Reading a Designed Interface on a Bacteroidales Esterase

We begin with two sequences, a target and a small protein meant to bind it.

The target, an esterase from Bacteroidales: MKTILLLLLLFTIYPVQGQPSQVITPIEESAKQLFDLEQHDLIYNEREYRLYIAQPSGSGQTSHPVLYMLDGNGQFPMLINAVDEVSENTPLIVGIGYPSLQAYPKERTRDYTIPIEGNVEGGGAEDFYRFIVDKVKPFIEANYAMDTTRQTLCGHSHGGLFTLYVMFNHTRSFQHYLAASPSIWWGEGAIVPEHRPLFSHIPHSVTITLGEYEENPGLDPSRKNLAPEILRKKEQRKGGISSRELAVIIAEEVPDCRFILFEGKNHGSSIPEFLKEAVRVAGE

The starting binder, a minibinder of 64 residues: KKFILKIYVKIDGKEIPLKLPLDSNSDKEEVLKEAEKMAKKQGVSDEKIKKILSIVKKVLDDLS

Modelled complex:
Amino acid sequence: MKTILLLLLLFTIYPVQGQPSQVITPIEESAKQLFDLEQHDLIYNEREYRLYIAQPSGSGQTSHPVLYMLDGNGQFPMLINAVDEVSENTPLIVGIGYPSLQAYPKERTRDYTIPIEGNVEGGGAEDFYRFIVDKVKPFIEANYAMDTTRQTLCGHSHGGLFTLYVMFNHTRSFQHYLAASPSIWWGEGAIVPEHRPLFSHIPHSVTITLGEYEENPGLDPSRKNLAPEILRKKEQRKGGISSRELAVIIAEEVPDCRFILFEGKNHGSSIPEFLKEAVRVAGE
Amino acid sequence: KKFILKIYVKIDGKEIPLKLPLDSNSDKEEVLKEAEKMAKKQGVSDEKIKKILSIVKKVLDDLS
Repeated sequence: MKTILLLLLLFTIYPVQGQPSQVITPIEESAKQLFDLEQHDLIYNEREYRLYIAQPSGSGQTSHPVLYMLDGNGQFPMLINAVDEVSENTPLIVGIGYPSLQAYPKERTRDYTIPIEGNVEGGGAEDFYRFIVDKVKPFIEANYAMDTTRQTLCGHSHGGLFTLYVMFNHTRSFQHYLAASPSIWWGEGAIVPEHRPLFSHIPHSVTITLGEYEENPGLDPSRKNLAPEILRKKEQRKGGISSRELAVIIAEEVPDCRFILFEGKNHGSSIPEFLKEAVRVAGE
Repeated sequence: KKFILKIYVKIDGKEIPLKLPLDSNSDKEEVLKEAEKMAKKQGVSDEKIKKILSIVKKVLDDLS
């Protein structure tokens, strides 16, 4: 009887390996002092979305830059809790999410990914881009003071894949792009254009971020069950090119292209670091 | 062709910038020497310099 109870506890306290936490971090009182916070539910083509908005408090009449960030449910609270002070360059923050209590609702795979033959869950990236430009941007521009020439799009993992999708296919929609730990492997690297030049219009800046243990999976203490070379081969075979290699080819065309490696971070633990970088990039 | 990739390594909350002018014919040894010099100038430990040089080497390999 005691052994059966221990097995049940192990199943209840260990999430499936590789799945992110679905717990949403509470917004801190310090963040509520720095930002005026709003939440808006939107419907677009019978799909339900939620916008999380942080407007810098006490900034006066200055038109702020805008940061559009994905995974708003889980990552918007983390981002605003990490801001230490507000200035003229602190962005208006727009977290795009869903009316859900989960940090990472399943609809994100539909919306953030490009079509793959035989995959029925994904492939909605163009429709989700249309939601952003036809519904989200007009709503923000009509209701908030912001600088339309200083717009940043950022996302992590599948959100990073979507960020690359917009950058490569709809480059004029934003001036700055930050793709964090992007899921380039989706569709065996189909996100990367085969043509050159990559861009008919050059974005103002591109930033690619990665945790050290995503570059070198065998160094991650939390992944001691897999041989390092097996992990590297698996990722390489899936994605074609790495995030580092992608940054190199983008840098050939984009003068302000950055690759940022977070020492000692894996896929999940790099999230707070990339969110700080996203705020910094948006305010430059 | 010639371009600049801005590489940043974030260690202990500090940012170590490596602004390396690169092209497809870059001399790998010269680039690695410059990266080591820049990291030492920033006060990076010998252990962490190895991490930085490993990244720079991978970038150089991507040029081929």

Everything said here about structure and binding is inferred by computation; none of it has been observed in an experiment.

Where does the binder sit? It faces a target strand running from Cys257 to Phe262, flanked by helices that carry Glu212, Glu215, Arg244, Ala247, Val248 and Ala251 on one side and Glu277 and Arg280 on another. The binder's first strand lies along that target strand, with backbone hydrogen bonds from Lys6, Tyr8 and Lys10. Its second helix brings Lys51, Ile55, Lys58, Val59 and Asp62 to the target's helices. So the site mixes a greasy strip with many charges, most of them acidic. Keep that in mind as we change the binder one variant at a time, always comparing with the current lead, the best design so far.

1. True or false: Lys6→Leu, Tyr8→Asp and Lys58→Leu together strengthen predicted binding to the target? In the starting design, strand residue Lys6 forms a salt bridge with target Asp256, and its neighbor Tyr8 rests against Arg258 and Ile260. Lys58, on the second helix, pairs with Glu215 and hydrogen-bonds to Asn216. False; binding is predicted to get weaker, and the start remains the current lead. The model finds no reliable placement for this variant, so there are no new contacts to read. Losing two positive charges that face acidic residues may contribute, but the three mutations cannot be separated.

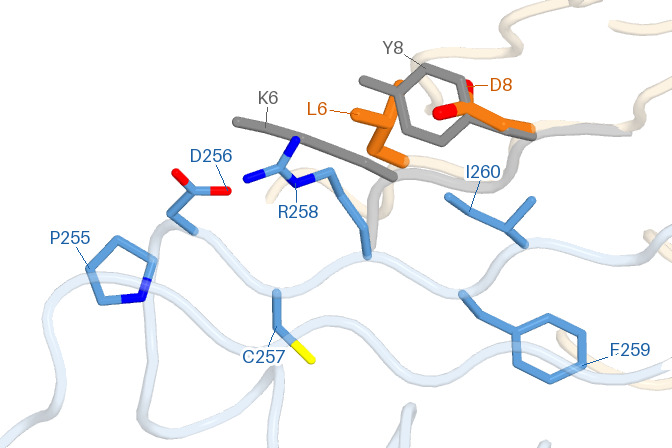
Lys6→Leu and Tyr8→Asp near target residues Asp256, Arg258 and Ile260, with the old side chains gray, the new ones orange and the target's residues blue. The close-ups each come from a single predicted structure, whose polar contacts are dashed; some don't hold up in repeat predictions, and the text doesn't count them.

2. Would one anticipate the Val59→Thr variant to bind the target less well than the current lead? Val59 sits on the second helix and lies against target Arg244. No; better binding is predicted, and this variant becomes the current lead. Thr59 still touches Arg244 and now hydrogen-bonds to it as well, while the binder's Leu63 reaches Val248. A polar group beside a charged one plausibly helps here, although elsewhere Leu5 loses Ala251 and Lys6 loses a backbone bond with Cys257.

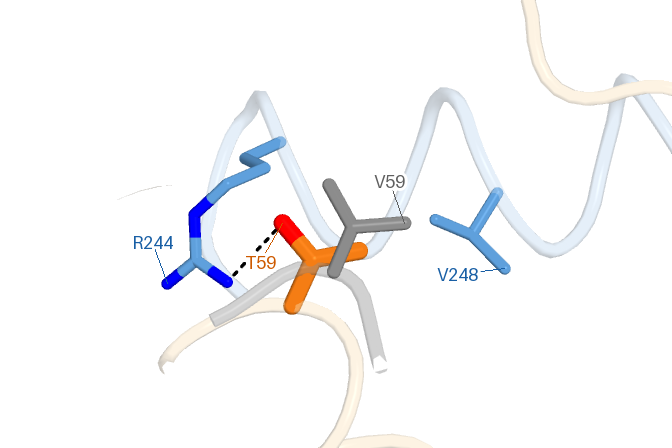
Val59→Thr beside target residues Arg244 and Val248.

3. Is there any predicted binding benefit from combining Lys6→Glu, Tyr8→Gln and Leu63→Met? Lys6 still has its salt bridge with target Asp256, Tyr8 covers Arg258 and Ile260, and Leu63, near the end of the second helix, touches Val248. Yes, a benefit is predicted, and the triple variant is the new current lead. The binder shifts on the target: residue 6 now pairs through its backbone with Phe259 and Leu261, and residue 8 with Leu261 and Glu263. Gln8 lies on Ile260 and Phe262 and hydrogen-bonds to Glu277, while Met63 keeps Val248. Glu6 gives up the Asp256 salt bridge and sits near the like charge of Glu277, so its own charge does not explain the gain. The new placement as a whole may, and no single mutation earns the credit.

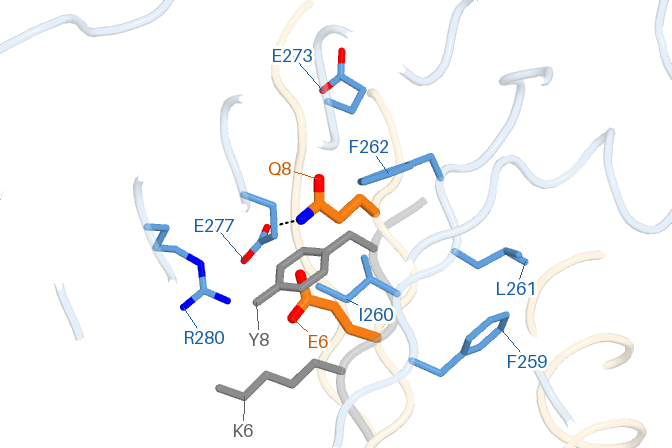
Lys6→Glu and Tyr8→Gln, with the old binder laid onto the new placement, near target residues Ile260, Phe262 and Glu277.

4. Describe the predicted binding consequence of Gln8→Tyr, Lys19→Leu and Met63→Leu, made together. Gln8 has the contacts we have just met, including its hydrogen bond to target Glu277. Lys19, on the second strand, lies close to Arg280, a like charge, and Met63 rests on Val248. Decline, and a large one; the current lead stands. The modelled complex is too uncertain to show what the new side chains touch. Restoring Tyr8 removes the amide that bonded to Glu277, which may matter, but the other two changes came with it.

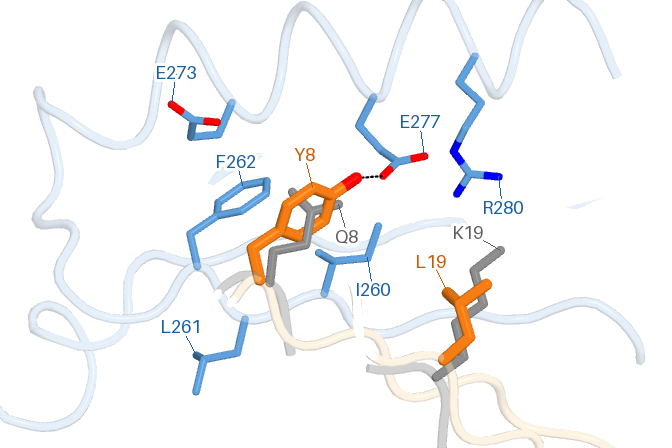
Gln8→Tyr and Lys19→Leu near target residues Ile260, Phe262, Glu277 and Arg280.

5. Is predicted binding to the target preserved, improved or reduced following Lys2→Val with Glu6→Asp? Lys2, early in the first strand, only grazes target Ala251. Glu6 pairs through its backbone with Phe259 and Leu261, leans on Ile260 and lies near Glu277. Reduced, so the current lead is kept. Asp6 retains the backbone pairing and Ile260, and is no longer close to Glu277; Val2 has no lasting contact. These contacts do not account for the loss, and the pair leaves open which mutation is responsible.

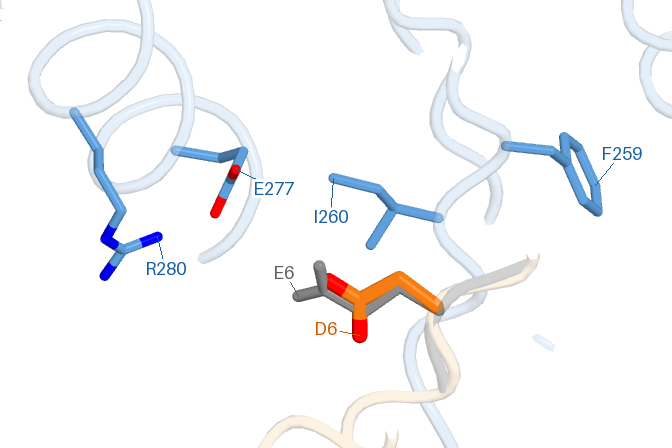
Glu6→Asp near target residues Phe259, Ile260 and Glu277.

6. True or false: Phe3→Leu strengthens predicted binding to the target? Phe3, on the first strand, nestles among target residues Ala247, Val248, Ala251 and Phe259. True; binding is predicted to improve by a large margin, and the variant becomes the current lead. Leu3 keeps Ala247, Ala251 and Phe259, gives up Val248, and adds Cys257 and Arg258. Nearby, Ile4 gains a backbone hydrogen bond with Cys257, and Lys58 now touches Arg244. The likely reason is size: a smaller greasy side chain may suit this spot better than an aromatic ring.

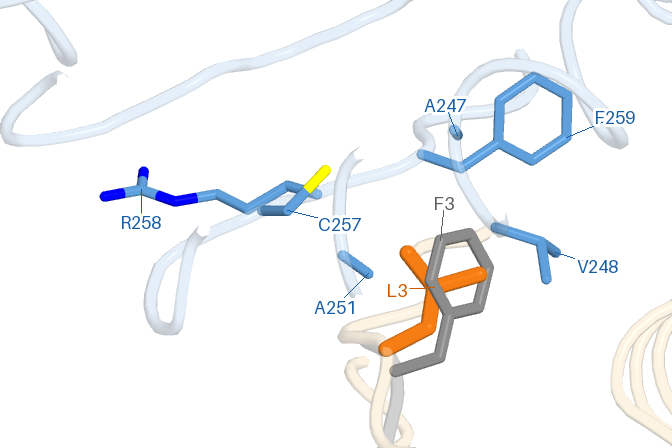
Phe3→Leu among target residues Ala247, Ala251, Cys257 and Phe259.

7. Would one anticipate the variant with Leu3→Trp and Lys48→Phe to bind the target less well than the current lead? Leu3 has the five neighbors just listed. Lys48, on the second helix, lies on target Glu263 and forms a salt bridge with it. Yes, far weaker binding is predicted, and the current lead is unchanged. No trustworthy arrangement emerges from which to read new contacts. Trp3 may be too bulky, and Phe48 cannot replace the lost charge pair, but the two effects are entangled.

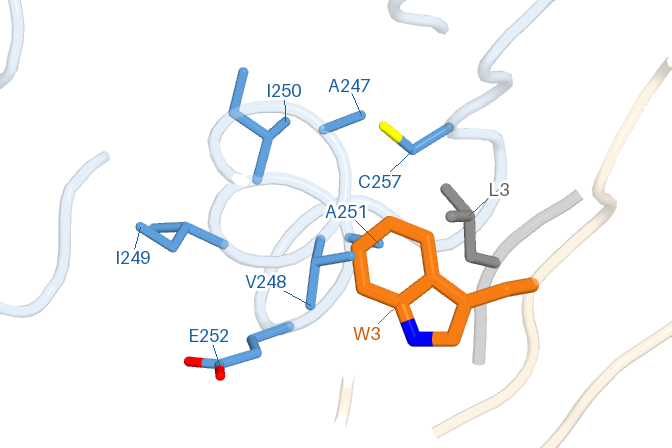
Leu3→Trp, laid onto the earlier placement, near target residues Ala247, Ala251 and Cys257.

8. Does Leu5→Met bring any predicted binding benefit? Leu5 points from the first strand toward target Phe259. None; it is a predicted liability, and the current lead holds. Met5 touches the same Phe259, so the listed contacts do not explain the drop. Perhaps the longer, more flexible side chain fits less well, but that is only a guess.

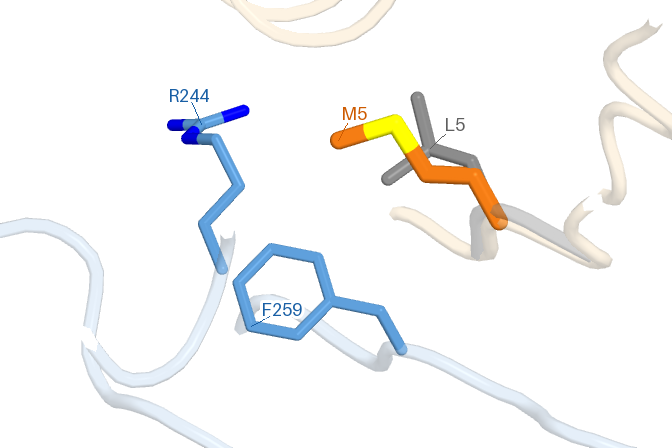
Leu5→Met facing target residue Phe259, with Arg244 nearby.

9. Describe the predicted binding consequence of the Lys51→Arg variant. Lys51, on the second helix, forms salt bridges with target Glu212 and Glu263 and lies against Glu212. None: the two designs are predicted to bind about equally, and the current lead does not change. Arg51 keeps both salt bridges but not the close packing on Glu212, while Lys10 gains a backbone hydrogen bond to Glu263. Preserved positive charge is the simplest explanation for the even result.

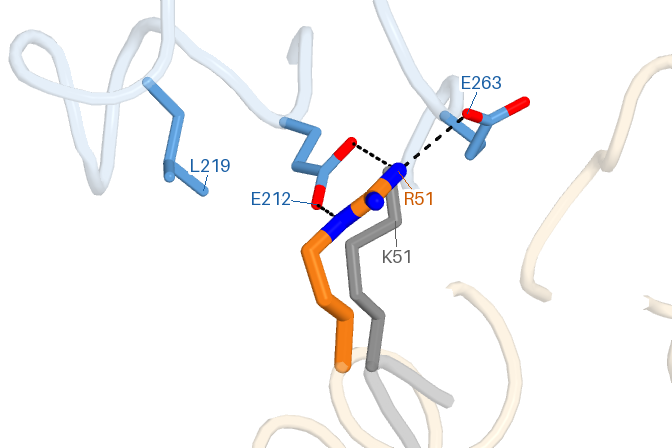
Lys51→Arg facing target residues Glu212 and Glu263.

10. Is predicted binding to the target preserved, improved or reduced following Lys10→Tyr? Lys10, on the first strand, now lies near target Lys265, a like charge. Preserved, more or less, so the mutation is not carried forward. Tyr10 looks busier: it rests on Glu263, Lys265 and Glu273, hydrogen-bonds to Glu273, and makes a backbone hydrogen bond to Glu263. The binder's Glu15 also trades its packing on Glu273 for a salt bridge with Lys276. Why these additions bring no predicted gain, the contacts do not say.

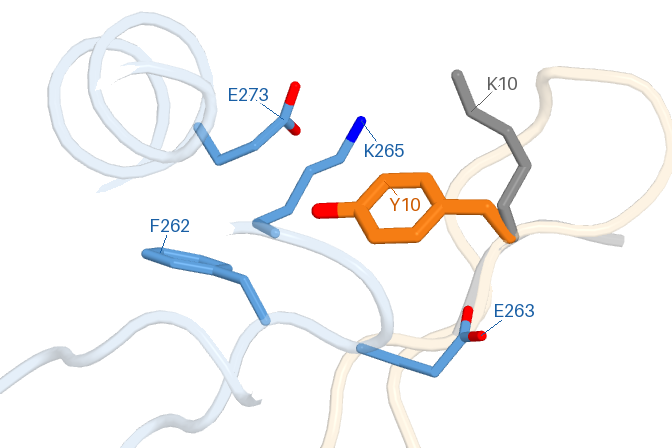
Lys10→Tyr among target residues Glu263, Lys265 and Glu273.

11. True or false: Leu5→Ile together with Ile55→Thr strengthens predicted binding to the target? Leu5 rests on target Phe259. Ile55, on the second helix, covers Leu261 and makes a backbone hydrogen bond to Arg244. False; binding is predicted to get much weaker, and the current lead remains. Ile5 still meets Phe259, and the backbone bond at 55 survives, but Thr55 no longer covers Leu261. Asp62 also loses its salt bridge with Arg244, and Leu3 swaps Phe259 for Val248. Putting a smaller, more polar side chain against greasy Leu261 may be costly, though Leu5→Ile may share the blame.

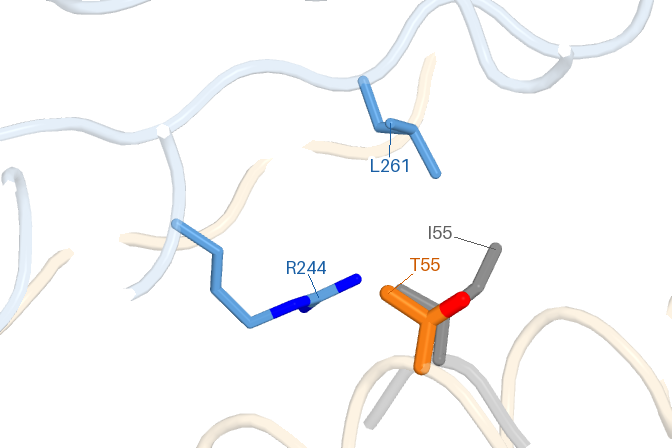
Ile55→Thr near target residues Arg244 and Leu261.

12. Would one anticipate the variant with Lys51→Arg and Thr59→Val to bind the target less well than the current lead? Lys51 has its salt bridges with target Glu212 and Glu263, and Thr59 hydrogen-bonds to Arg244. No; better binding is predicted, and this pair becomes the current lead. Arg51 keeps both salt bridges and its packing on Glu212. Val59 gives up the hydrogen bond and lies against Arg244, while Lys58 gains a salt bridge with Glu215. Since Lys51→Arg alone made little difference, the return to valine may help in this setting, or the two may work together. Note the tension with the earlier Val59→Thr gain: the preference at 59 seems to depend on the surrounding design.

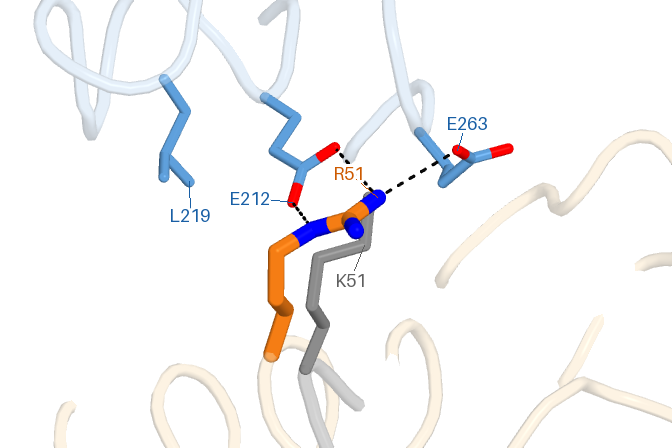
Lys51→Arg, from the variant that also carries Thr59→Val, near target residues Glu212 and Glu263.

13. Is there any predicted binding benefit from Leu5→Met, Glu6→Asp and Asp62→Gln combined? Leu5 rests on target Phe259, and Glu6 pairs with the target strand. Asp62, near the end of the second helix, forms a salt bridge with Arg244 and touches Val248, with Glu245 close by. None; the combination is a severe predicted liability, and the current lead stays. The binder moves, and all three altered residues lose their lasting contacts with the target. Gln62 carries no charge to pair with Arg244, which may contribute, but the trio cannot be untangled.

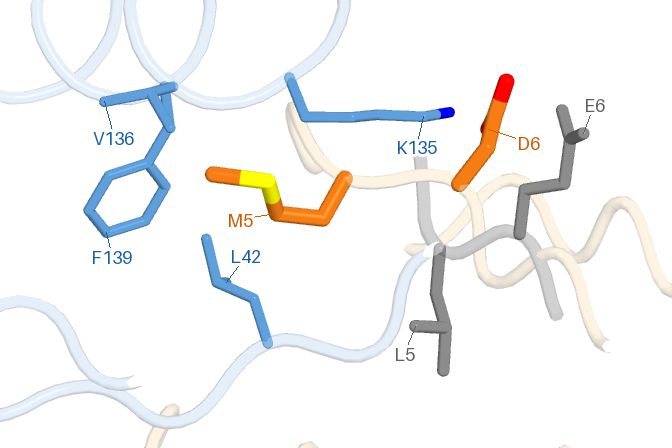
Leu5→Met and Glu6→Asp, with the old binder laid onto the new placement, and target residues Leu42, Lys135, Val136 and Phe139 drawn.

14. Describe the predicted binding consequence of Leu5→Met, Ile55→Phe and Asp62→Leu together. The old residues meet target Phe259, Leu261 and Arg244 respectively, the last through a salt bridge. Decline, again a large one, with the current lead retained. The prediction is too unsettled to assign new contacts. Leu62 cannot form the charge pair with Arg244, a plausible part of the problem, but the mutations at 5 and 55 are mixed in with it.

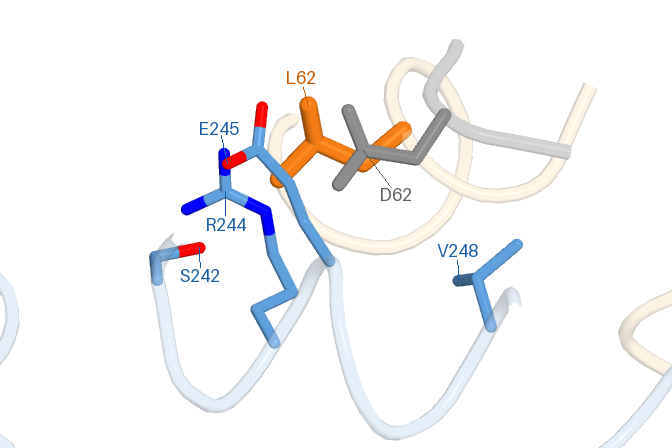
Asp62→Leu, laid onto the earlier placement, near target residues Arg244, Glu245 and Val248.

15. Is predicted binding to the target preserved, improved or reduced following Lys1→Trp? Lys1, in the loop at the binder's start, lies against target Glu252 and forms a salt bridge with it. Reduced, and by a wide margin; the current lead is untouched. Trp1 covers Ala251 and Glu252 but has no charge to offer Glu252, and Leu3 loses Phe259. Losing the charge pair is a likely reason: more aromatic surface does not appear to make up for it.

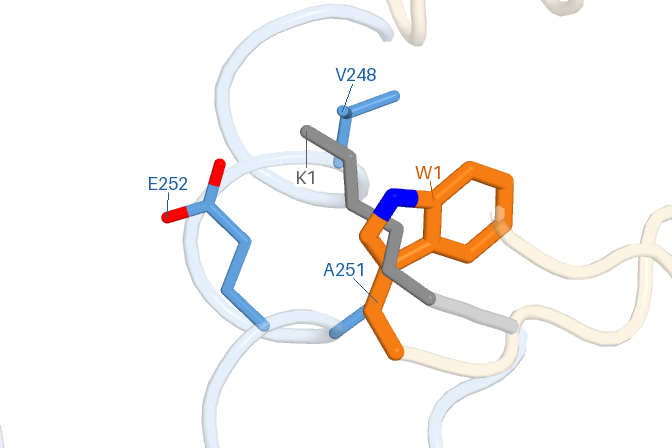
Lys1→Trp near target residues Ala251 and Glu252.

16. True or false: Ile7→Thr with Lys48→Val strengthens predicted binding to the target? Ile7, on the first strand, makes only slight contact with target Leu261, whereas Lys48 lies on Glu263 and forms a salt bridge with it. False; binding is predicted to get far weaker, and the current lead is kept. The model gives no dependable view of the new contacts. Val48 cannot pair with Glu263, which may hurt, but Ile7→Thr changes the strand at the same time.

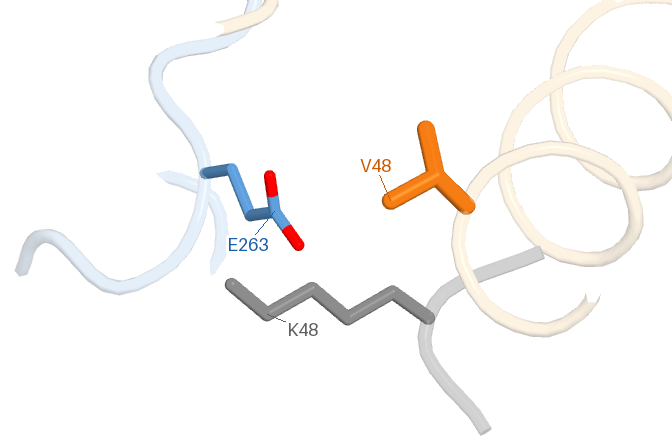
Lys48→Val near target residue Glu263.

The overall best is therefore the variant that combined Lys51→Arg with Thr59→Val. It differs from the start by Phe3→Leu, Lys6→Glu, Tyr8→Gln, Lys51→Arg and Leu63→Met, with residue 59 back to valine, and its predicted binding is far better than the start's.

The best design: KKLILEIQVKIDGKEIPLKLPLDSNSDKEEVLKEAEKMAKKQGVSDEKIKRILSIVKKVLDDMS

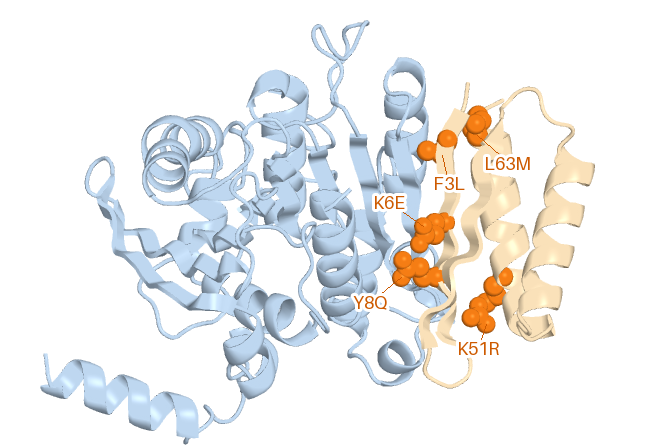
The whole complex of the best design, with the target pale blue, the binder pale orange and the side chains that differ from the start shown as orange spheres.

What, then, does this target want from a binder? The predictions favor a first strand that pairs with the target's Cys257 to Glu263 stretch and carries modest greasy side chains at its start. Leucine at 3 has the clearest support, ahead of phenylalanine; tryptophan there fared badly, though in company. Leucine at 5 is favored over methionine, while isoleucine was tried only alongside another change. Glutamine at 8 suits the spot near Glu277, and glutamate is the better-supported choice at 6, but both arrived in a group.

Around that strip, the predictions favor charges that answer the target's own. Lysine at 1 faces Glu252, and replacing it with tryptophan alone is predicted to be very costly. Lysine at 48 and 58, and lysine or arginine at 51, face acidic residues; aspartate at 62 faces Arg244. The evidence at 48, 58 and 62 comes only from combined changes. Isoleucine at 55 covers Leu261, and methionine at 63 meets Val248, with the same caution. Position 59 accepts valine or threonine depending on context, and position 10 tolerates lysine or tyrosine.

What should a designer avoid? Chiefly, trading a paired charge for a greasy or aromatic side chain, crowding position 3 with a large ring, and assuming that more contacts mean better binding. Tyr10 gained several for no predicted benefit, and Met5 kept its neighbor yet was predicted to bind less well.